Mutating a nanobody against a mycobacterial antitoxin

The starting design is a 117-residue nanobody (VHH) that sits across strands and loops of its target, a prevent-host-death family antitoxin from a type II toxin-antitoxin system of Mycobacteriaceae. None of these binders has been made or tested; structures and binding effects alike are predictions.

Target sequence: MHISVTTIGIGQLRSDTRCYLDRAESGEVFEVLRRGKPVARLRKVDHSQHVHGNKVSLADLRACAGRLLGRVAAGETITIEHHGRPVAALQPWALPERVEPSRIQAGYGHTAVS

Starting design: QVQLQESGGGLVQPGGSLRLSCAASGSLSSLTSSGWYRQAPGKQRELVAAITFKDDTAYADSVKGRFTISRDNAKNTVYLQMNSLKPEDTAVYYCTAYDLRTNKGYWGQGTQVTVSS

Predicted complex (target, then binder):
Amino acid sequence: MHISVTTIGIGQLRSDTRCYLDRAESGEVFEVLRRGKPVARLRKVDHSQHVHGNKVSLADLRACAGRLLGRVAAGETITIEHHGRPVAALQPWALPERVEPSRIQAGYGHTAVS
Amino acid sequence: QVQLQESGGGLVQPGGSLRLSCAASGSLSSLTSSGWYRQAPGKQRELVAAITFKDDTAYADSVKGRFTISRDNAKNTVYLQMNSLKPEDTAVYYCTAYDLRTNKGYWGQGTQVTVSS
Repeated sequence: MHISVTTIGIGQLRSDTRCYLDRAESGEVFEVLRRGKPVARLRKVDHSQHVHGNKVSLADLRACAGRLLGRVAAGETITIEHHGRPVAALQPWALPERVEPSRIQAGYGHTAVS
Repeated sequence: QVQLQESGGGLVQPGGSLRLSCAASGSLSSLTSSGWYRQAPGKQRELVAAITFKDDTAYADSVKGRFTISRDNAKNTVYLQMNSLKPEDTAVYYCTAYDLRTNKGYWGQGTQVTVSS
């Protein structure tokens, strides 16, 4: 299966919000840059594990992308809804902070869970 | 399953240099982004350097111009060249990889860097 990955800037996301959300819902993954720095990933929502989340509408994302990406860069995952239905998520580019040094069960690495 | 192993840490005097390596066991896809984080005692972990799947790089302001992230895909290895080291660079340095194809992230166990007279 081919997974398409694209790099976009905050300006592109703001200007063509609907288009990028439709593509994300279809399985495309975006690494979102702000001033040349990766701050977020935009991808389809995982409906099976969506138990928490700051939810915003498509209109909110279009209107407030800078503020929302600031929250994501600080560690929040934001679910984007269209007509009340989750269609995509913005997750932090940075991996979740380690809670314990005892992540030995996966050797030198661990799997991040969104 | 991918495992990350850091090496190259140690004790160095101020103004010195170190090169950290992060070797992956197994194959990361070409759709992988990587980074180096550090954590000093009592502080939050911070992203120090990042390299996207397209080789775009970014750096924390505190290390910009002194640190360089690079990648050798043939060796499945990511590097952090650290020059002009300062005592405030003292921390445990962790490498990471995020495979965008599988939506899985990996952490190394960390390597200590100590910058002291």

Numbering runs sequentially along each chain, not by an antibody scheme. In the binder's CDR1, L31 rests on target V5, while S33 hydrogen-bonds to target E31 and touches W93. In CDR2, F53 covers target V5, T6 and E31, and A50 and T52 meet target P38. In CDR3, Y98 lies against target R41 and L95, and L100 and N103 hydrogen-bond to target R43. The framework joins in, with L47 on target W93, W107 on target L95 and R98, and a salt bridge from D61 to target K37. Each round mutates the parent sequence, meaning the best binder so far.

Round 1. The mutation is F to E at position 53, and its predicted class is strongly affinity-reducing. The ring's contacts with target V5, T6 and E31 give way to a binder that cannot be placed reliably. A carboxylate probably sits poorly between nonpolar V5 and negatively charged E31.

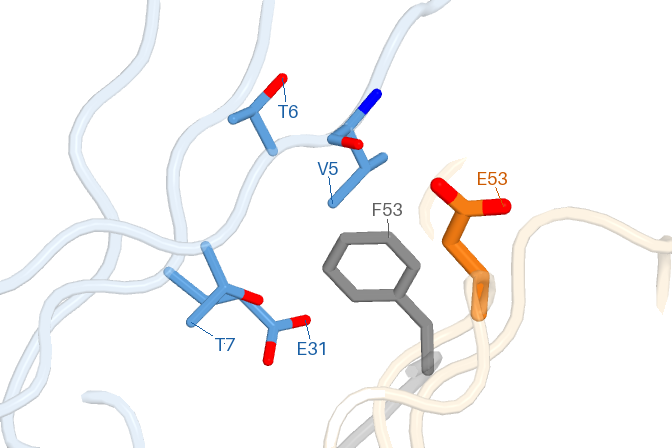
F to E at position 53, with the old side chain gray, the new one orange, and target V5, T6, T7 and E31 blue. In every panel, a dashed line is a polar contact in that particular model; the description keeps to bonds found in a majority of the models.

Round 2. For F to V at position 53, predicted binding is much higher. V53 gives up target T6, keeps V5 and E31, and adds a hydrogen bond from its backbone to E31. Elsewhere, binder S33 gains a hydrogen bond to target R41, T52 meets target E31, and L100 reaches target V29. The compact, branched side chain may let CDR2 settle closer to the strands. This becomes the parent sequence.

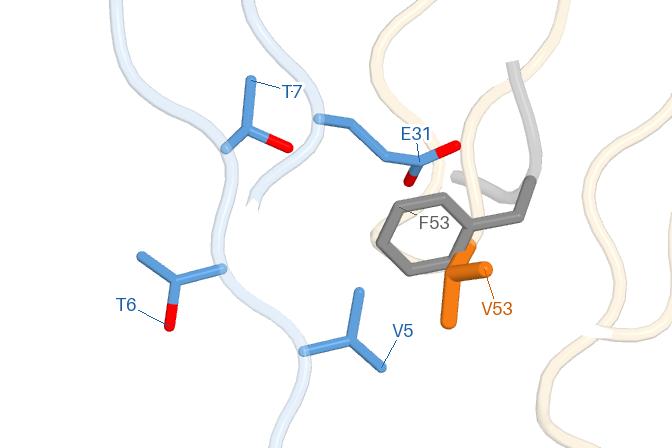
F to V at position 53, beside target V5, T6, T7 and E31.

Round 3. N to L at position 103 is evaluated, and the computed call is unfavorable. Leucine touches target R43 but cannot hydrogen-bond to it as the amide does, and the backbone bond from binder L100 to R43 also goes. A new contact between binder R45 and target E97 apparently does not compensate.

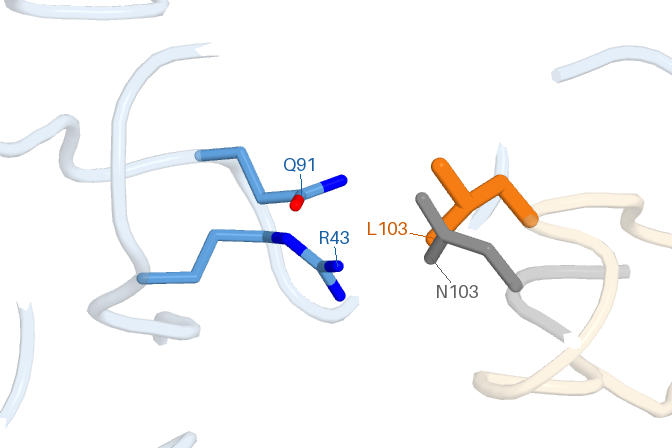
N to L at position 103, with target R43 and Q91.

Round 4. In the model, T to W at position 52 renders the binder far less sticky toward the target. T52 rests against target E31, whereas the mutant finds no dependable placement. The site probably lacks room for a side chain much longer than threonine.

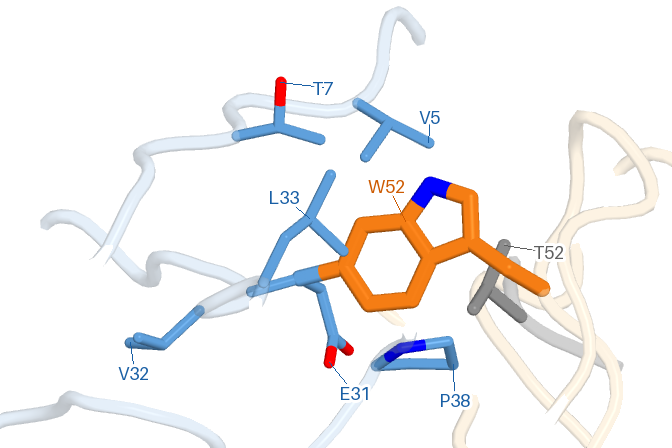
T to W at position 52, near target T7, E31, L33 and P38.

Round 5. With V to E at position 53 and A to M at position 58, the binder is expected to be a much looser partner. In the parent sequence, V53 holds target V5 and E31, while A58 only grazes target G36, K37 and P38. No convincing complex emerges. Round 1 suggests that glutamate could suffice for the loss, leaving methionine's effect unknown.

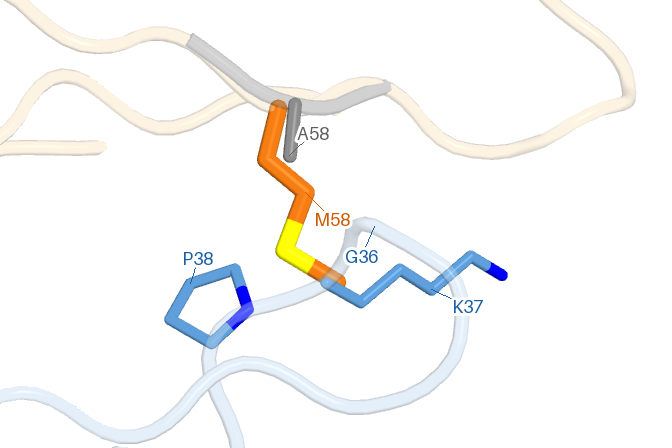
A to M at position 58, overlaid on the parent's pose near target G36, K37 and P38.

Round 6. Introduce L to F at position 31, A to L at position 50 and D to W at position 56, and the prediction is a steep decline in binding. Beforehand, L31 touches target I3, A50 fits against target P38 and W93, and D56 hydrogen-bonds to target T7. Afterwards the binder's placement is uncertain. All three side chains grow, so crowding is plausible, but none can be singled out.

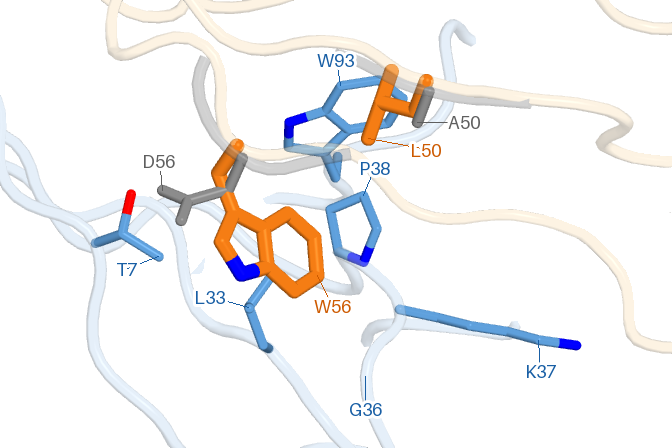
D to W at position 56 and A to L at position 50, overlaid on the parent's pose near target T7, L33, P38 and W93.

Round 7. The mutant carries V to M at position 53 and K to F at position 54, and is predicted to be strongly affinity-reducing. V53 normally lies against target V5 and E31, with K54 skimming those residues and target T7. The mutant has no trustworthy fit. Methionine may be too long for valine's niche, though phenylalanine could also contribute.

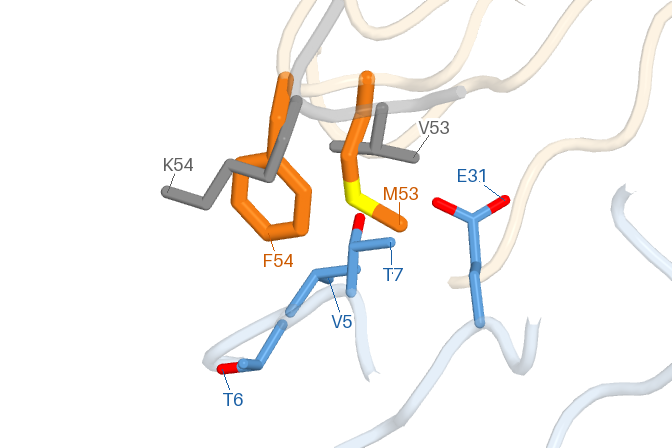
V to M at position 53 and K to F at position 54, overlaid on the parent's pose beside target V5, T6, T7 and E31.

Round 8. For T to R at position 52, L to Q at position 100 and Y to W at position 106, computed binding is much lower. The parent's T52 meets target E31, L100 covers target V5 and V29, and Y106 brushes target L95. Arginine might seem a natural partner for E31, yet no reliable complex forms. Its length, or a polar glutamine facing the target's valines, could be responsible.

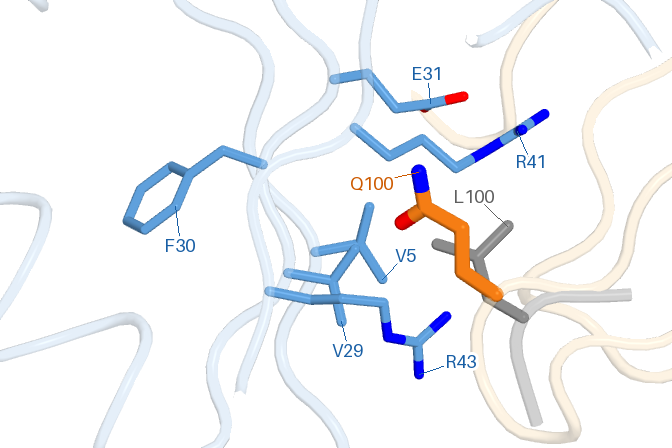
L to Q at position 100, overlaid on the parent's pose near target V5, V29, E31 and R43.

Round 9. T to E at position 52 is assessed, and the predicted effect is highly unfavorable. Threonine's contact with target E31 has no clear successor, since the binder cannot be positioned with confidence. Added length and repulsion between carboxylates are both likely causes.

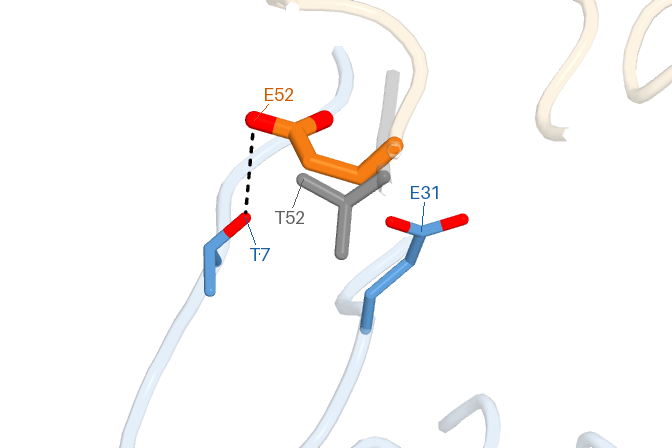
T to E at position 52, with target T7 and E31.

Round 10. Y to K at position 98 and G to H at position 105 leave the modelled binder far less sticky. Y98 lies against target R41 and L95 and hydrogen-bonds to Q91, while G105 just reaches target L95. The mutant's placement is unresolved. Lysine removes a ring and brings positive charge near R41, and histidine adds bulk, but their effects are not separated here.

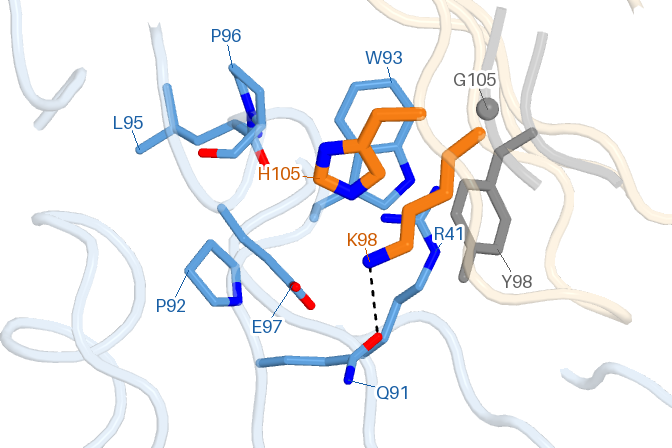
Y to K at position 98 and G to H at position 105, near target R41, Q91, W93 and L95.

Round 11. Engineering in V to L at position 53 and G to A at position 105 is predicted to make a much looser partner. These modest changes, at the contacts with target V5 and E31 and with target L95 respectively, leave no credible complex. Position 53 may need valine's compact shape, or position 105 may need glycine's small size and flexibility.

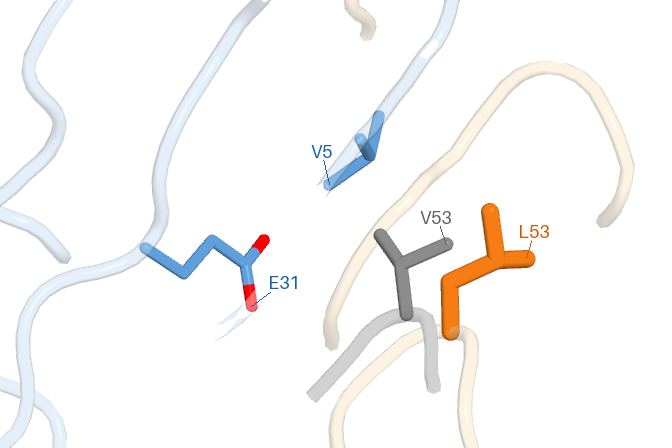
V to L at position 53, beside target V5 and E31.

Round 12. Combine S to P at position 33, Y to F at position 98 and N to D at position 103, and expected binding drops sharply. The binder shifts. P33 loses serine's contacts with target R41 and W93, F98 keeps target R41 and L95 without the bond to Q91, and D103 forms a salt bridge with target R43. Binder Q109 gains target H110, but contacts from L31, L47 and L100 to target I3, W93 and V29 vanish. The losses seem to outweigh the new charge pair.

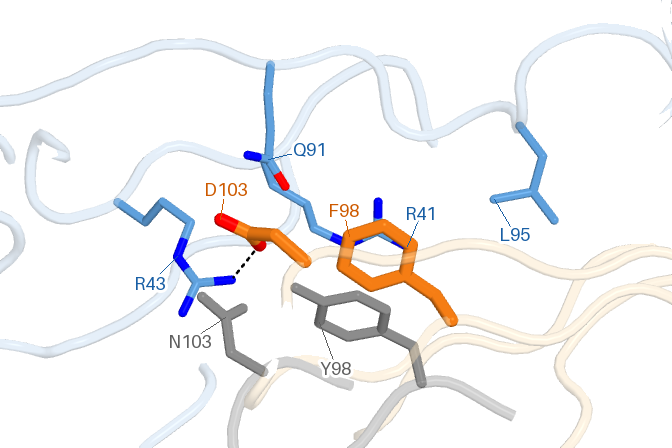
Y to F at position 98 and N to D at position 103, with target R41, R43, Q91 and L95.

Round 13. The mutation is S to N at position 33, computed as strongly affinity-reducing. Serine hydrogen-bonds to target R41 and touches W93; with asparagine, no dependable arrangement appears. The amide may fail to reproduce the hydroxyl's geometry, but the contacts do not explain so large a loss.

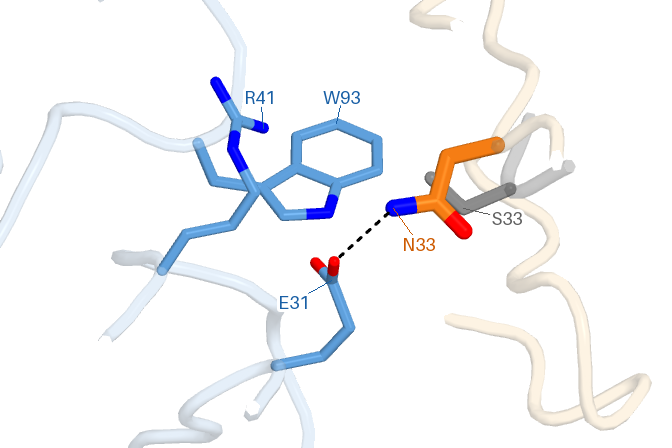
S to N at position 33, near target E31, R41 and W93.

Round 14. For Y to K at position 98 alone, predicted binding is much lower. Without the ring against target R41 and L95, the binder again lacks a convincing placement, so lysine is enough to account for round 10. A flat aromatic face probably suits these neighbors far better than another positive charge.

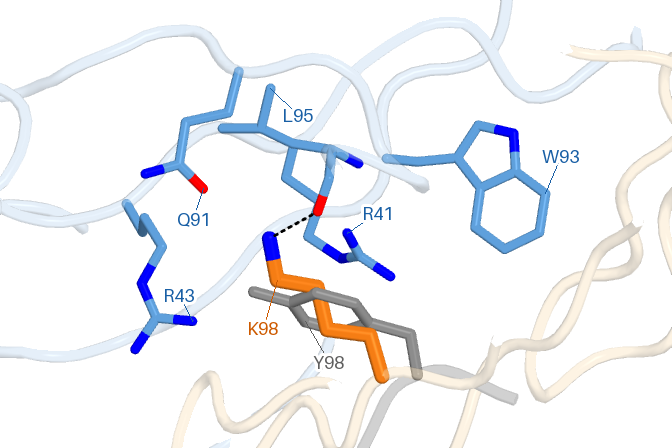
Y to K at position 98, near target R41, Q91 and L95.

Round 15. S to L at position 33, D to Y at position 56 and Y to F at position 98 are evaluated together, and the computed call is favorable. Binder L33 makes no lasting contact, giving up target R41 and W93. Y56 trades a hydrogen bond to target T7 for packing against target T7 and L33. F98 keeps target R41 and exchanges L95 and Q91 for Y108. The binder shifts, bringing its S34 and T52 onto target W93, while its L31, L47 and A50 leave target I3, W93 and P38 respectively. New aromatic packing may explain the gain, though no mutation is isolated. All three enter the parent sequence.

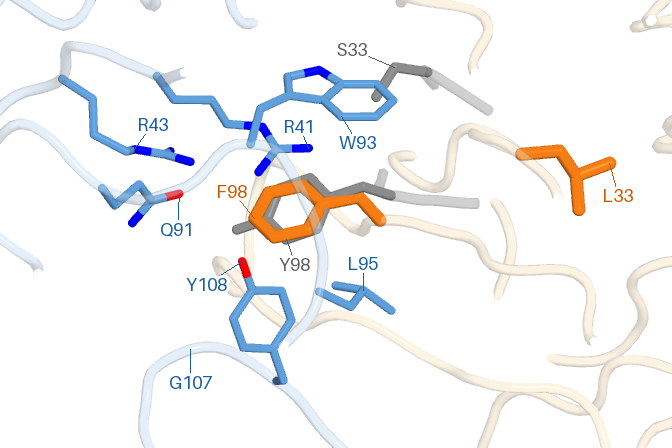
Y to F at position 98 and S to L at position 33, near target R41, W93, L95 and Y108.

Round 16. V to F at position 53 renders the binder far less sticky in the prediction. Valine's packing against target V5 and backbone bond to E31 give way to an uncertain placement. As in round 2, the smaller residue appears to fit better.

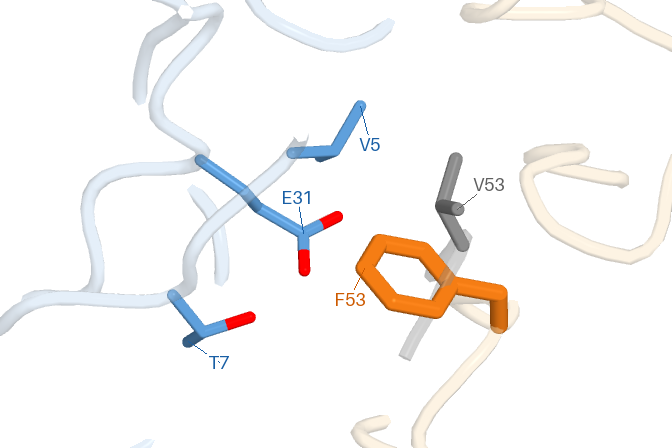
V to F at position 53, beside target V5, T7 and E31.

Round 17. If T to E at position 52 is built into this parent sequence, the target is expected to find it a much looser partner. T52 now touches target E31, P38 and W93, and the mutant again cannot be reliably placed. A longer, charged side chain probably suits neither the acid nor the rings.

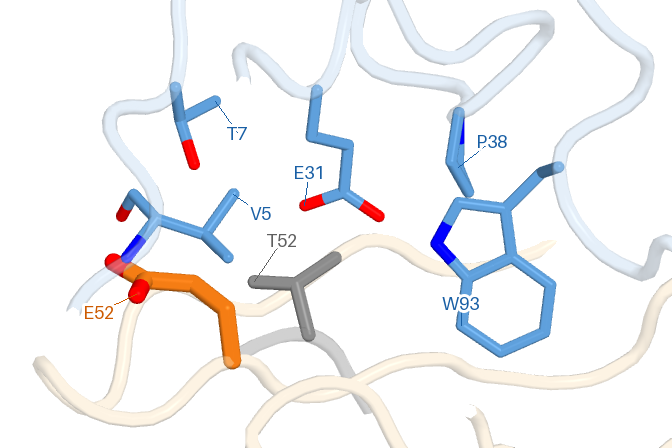
T to E at position 52, near target E31, P38 and W93.

Round 18. Introduce Y to F at position 59, L to F at position 100 and Y to M at position 106, and modelled binding falls steeply. Y59 only skims target K37, and Y106 target L95 and H110, whereas the L100 backbone hydrogen-bonds to target R43. No credible complex remains. A ring at position 100 might disturb that bond, but the other mutations cannot be excluded.

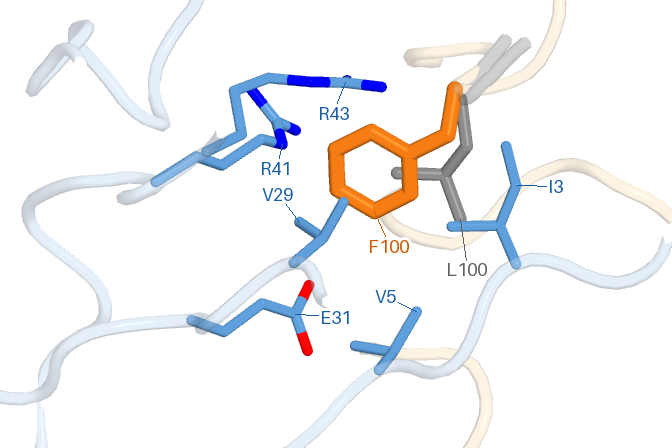
L to F at position 100, overlaid on the parent's pose near target V5, V29, R41 and R43.

Round 19. The mutant carries L to S at position 33 and L to V at position 100, and its predicted class is affinity-enhancing. S33 recovers its hydrogen bond to target R41 and its contact with W93. V100 keeps the backbone bond to target R43 and adds packing against V29. Binder L31 gains target I3 and V5, and W107 bonds to the backbone of target P96, while S34 leaves target W93 and Y56 leaves target T7. The restored hydroxyl, the compact valine or both may help. Both are kept.

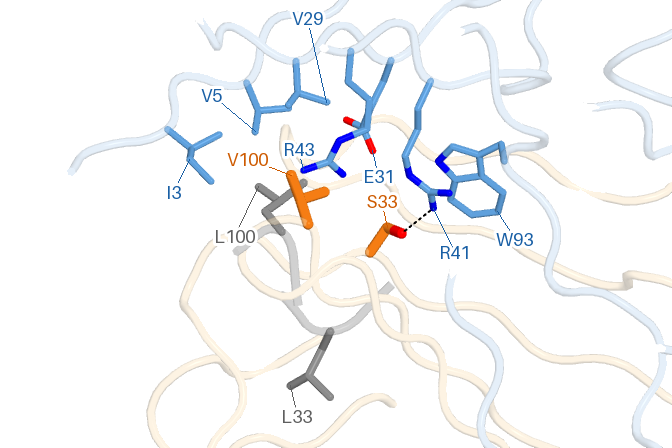
L to V at position 100 and L to S at position 33, near target V29, R41, R43 and W93.

The round 19 design is the best overall, with a confidently modelled interface and far better predicted binding than the start. It carries F to V at position 53, D to Y at position 56, Y to F at position 98 and L to V at position 100.

Final design: QVQLQESGGGLVQPGGSLRLSCAASGSLSSLTSSGWYRQAPGKQRELVAAITVKDYTAYADSVKGRFTISRDNAKNTVYLQMNSLKPEDTAVYYCTAFDVRTNKGYWGQGTQVTVSS

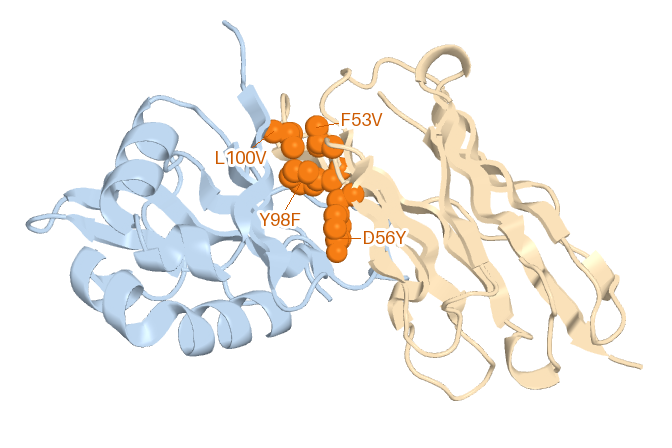
The whole final complex, with the target pale blue, the binder pale orange and side chains that differ from the start as orange spheres.

Against this target, the predictions favor compact side chains facing the strands. The clearest case is valine at binder position 53, against target V5 and E31, with threonine beside it at 52. Position 98 favors an aromatic ring against target R41 and L95, and tyrosine's hydroxyl appears dispensable. The target's arginines are met by hydrogen bonds, R41 from binder S33 and R43 from N103 and the backbone at 100. Binder A50 covers target P38 and W93, while T96 and W107 cover target L95. Tyrosine at 56 against target L33 and valine at 100 against target V29 are supported only in combination with other mutations.

The predictions argue against glutamate at binder position 52 or 53, large rings at either, lysine at 98, asparagine at 33 and leucine at 103. Added bulk elsewhere deserves caution, although most of that evidence comes from combined mutations.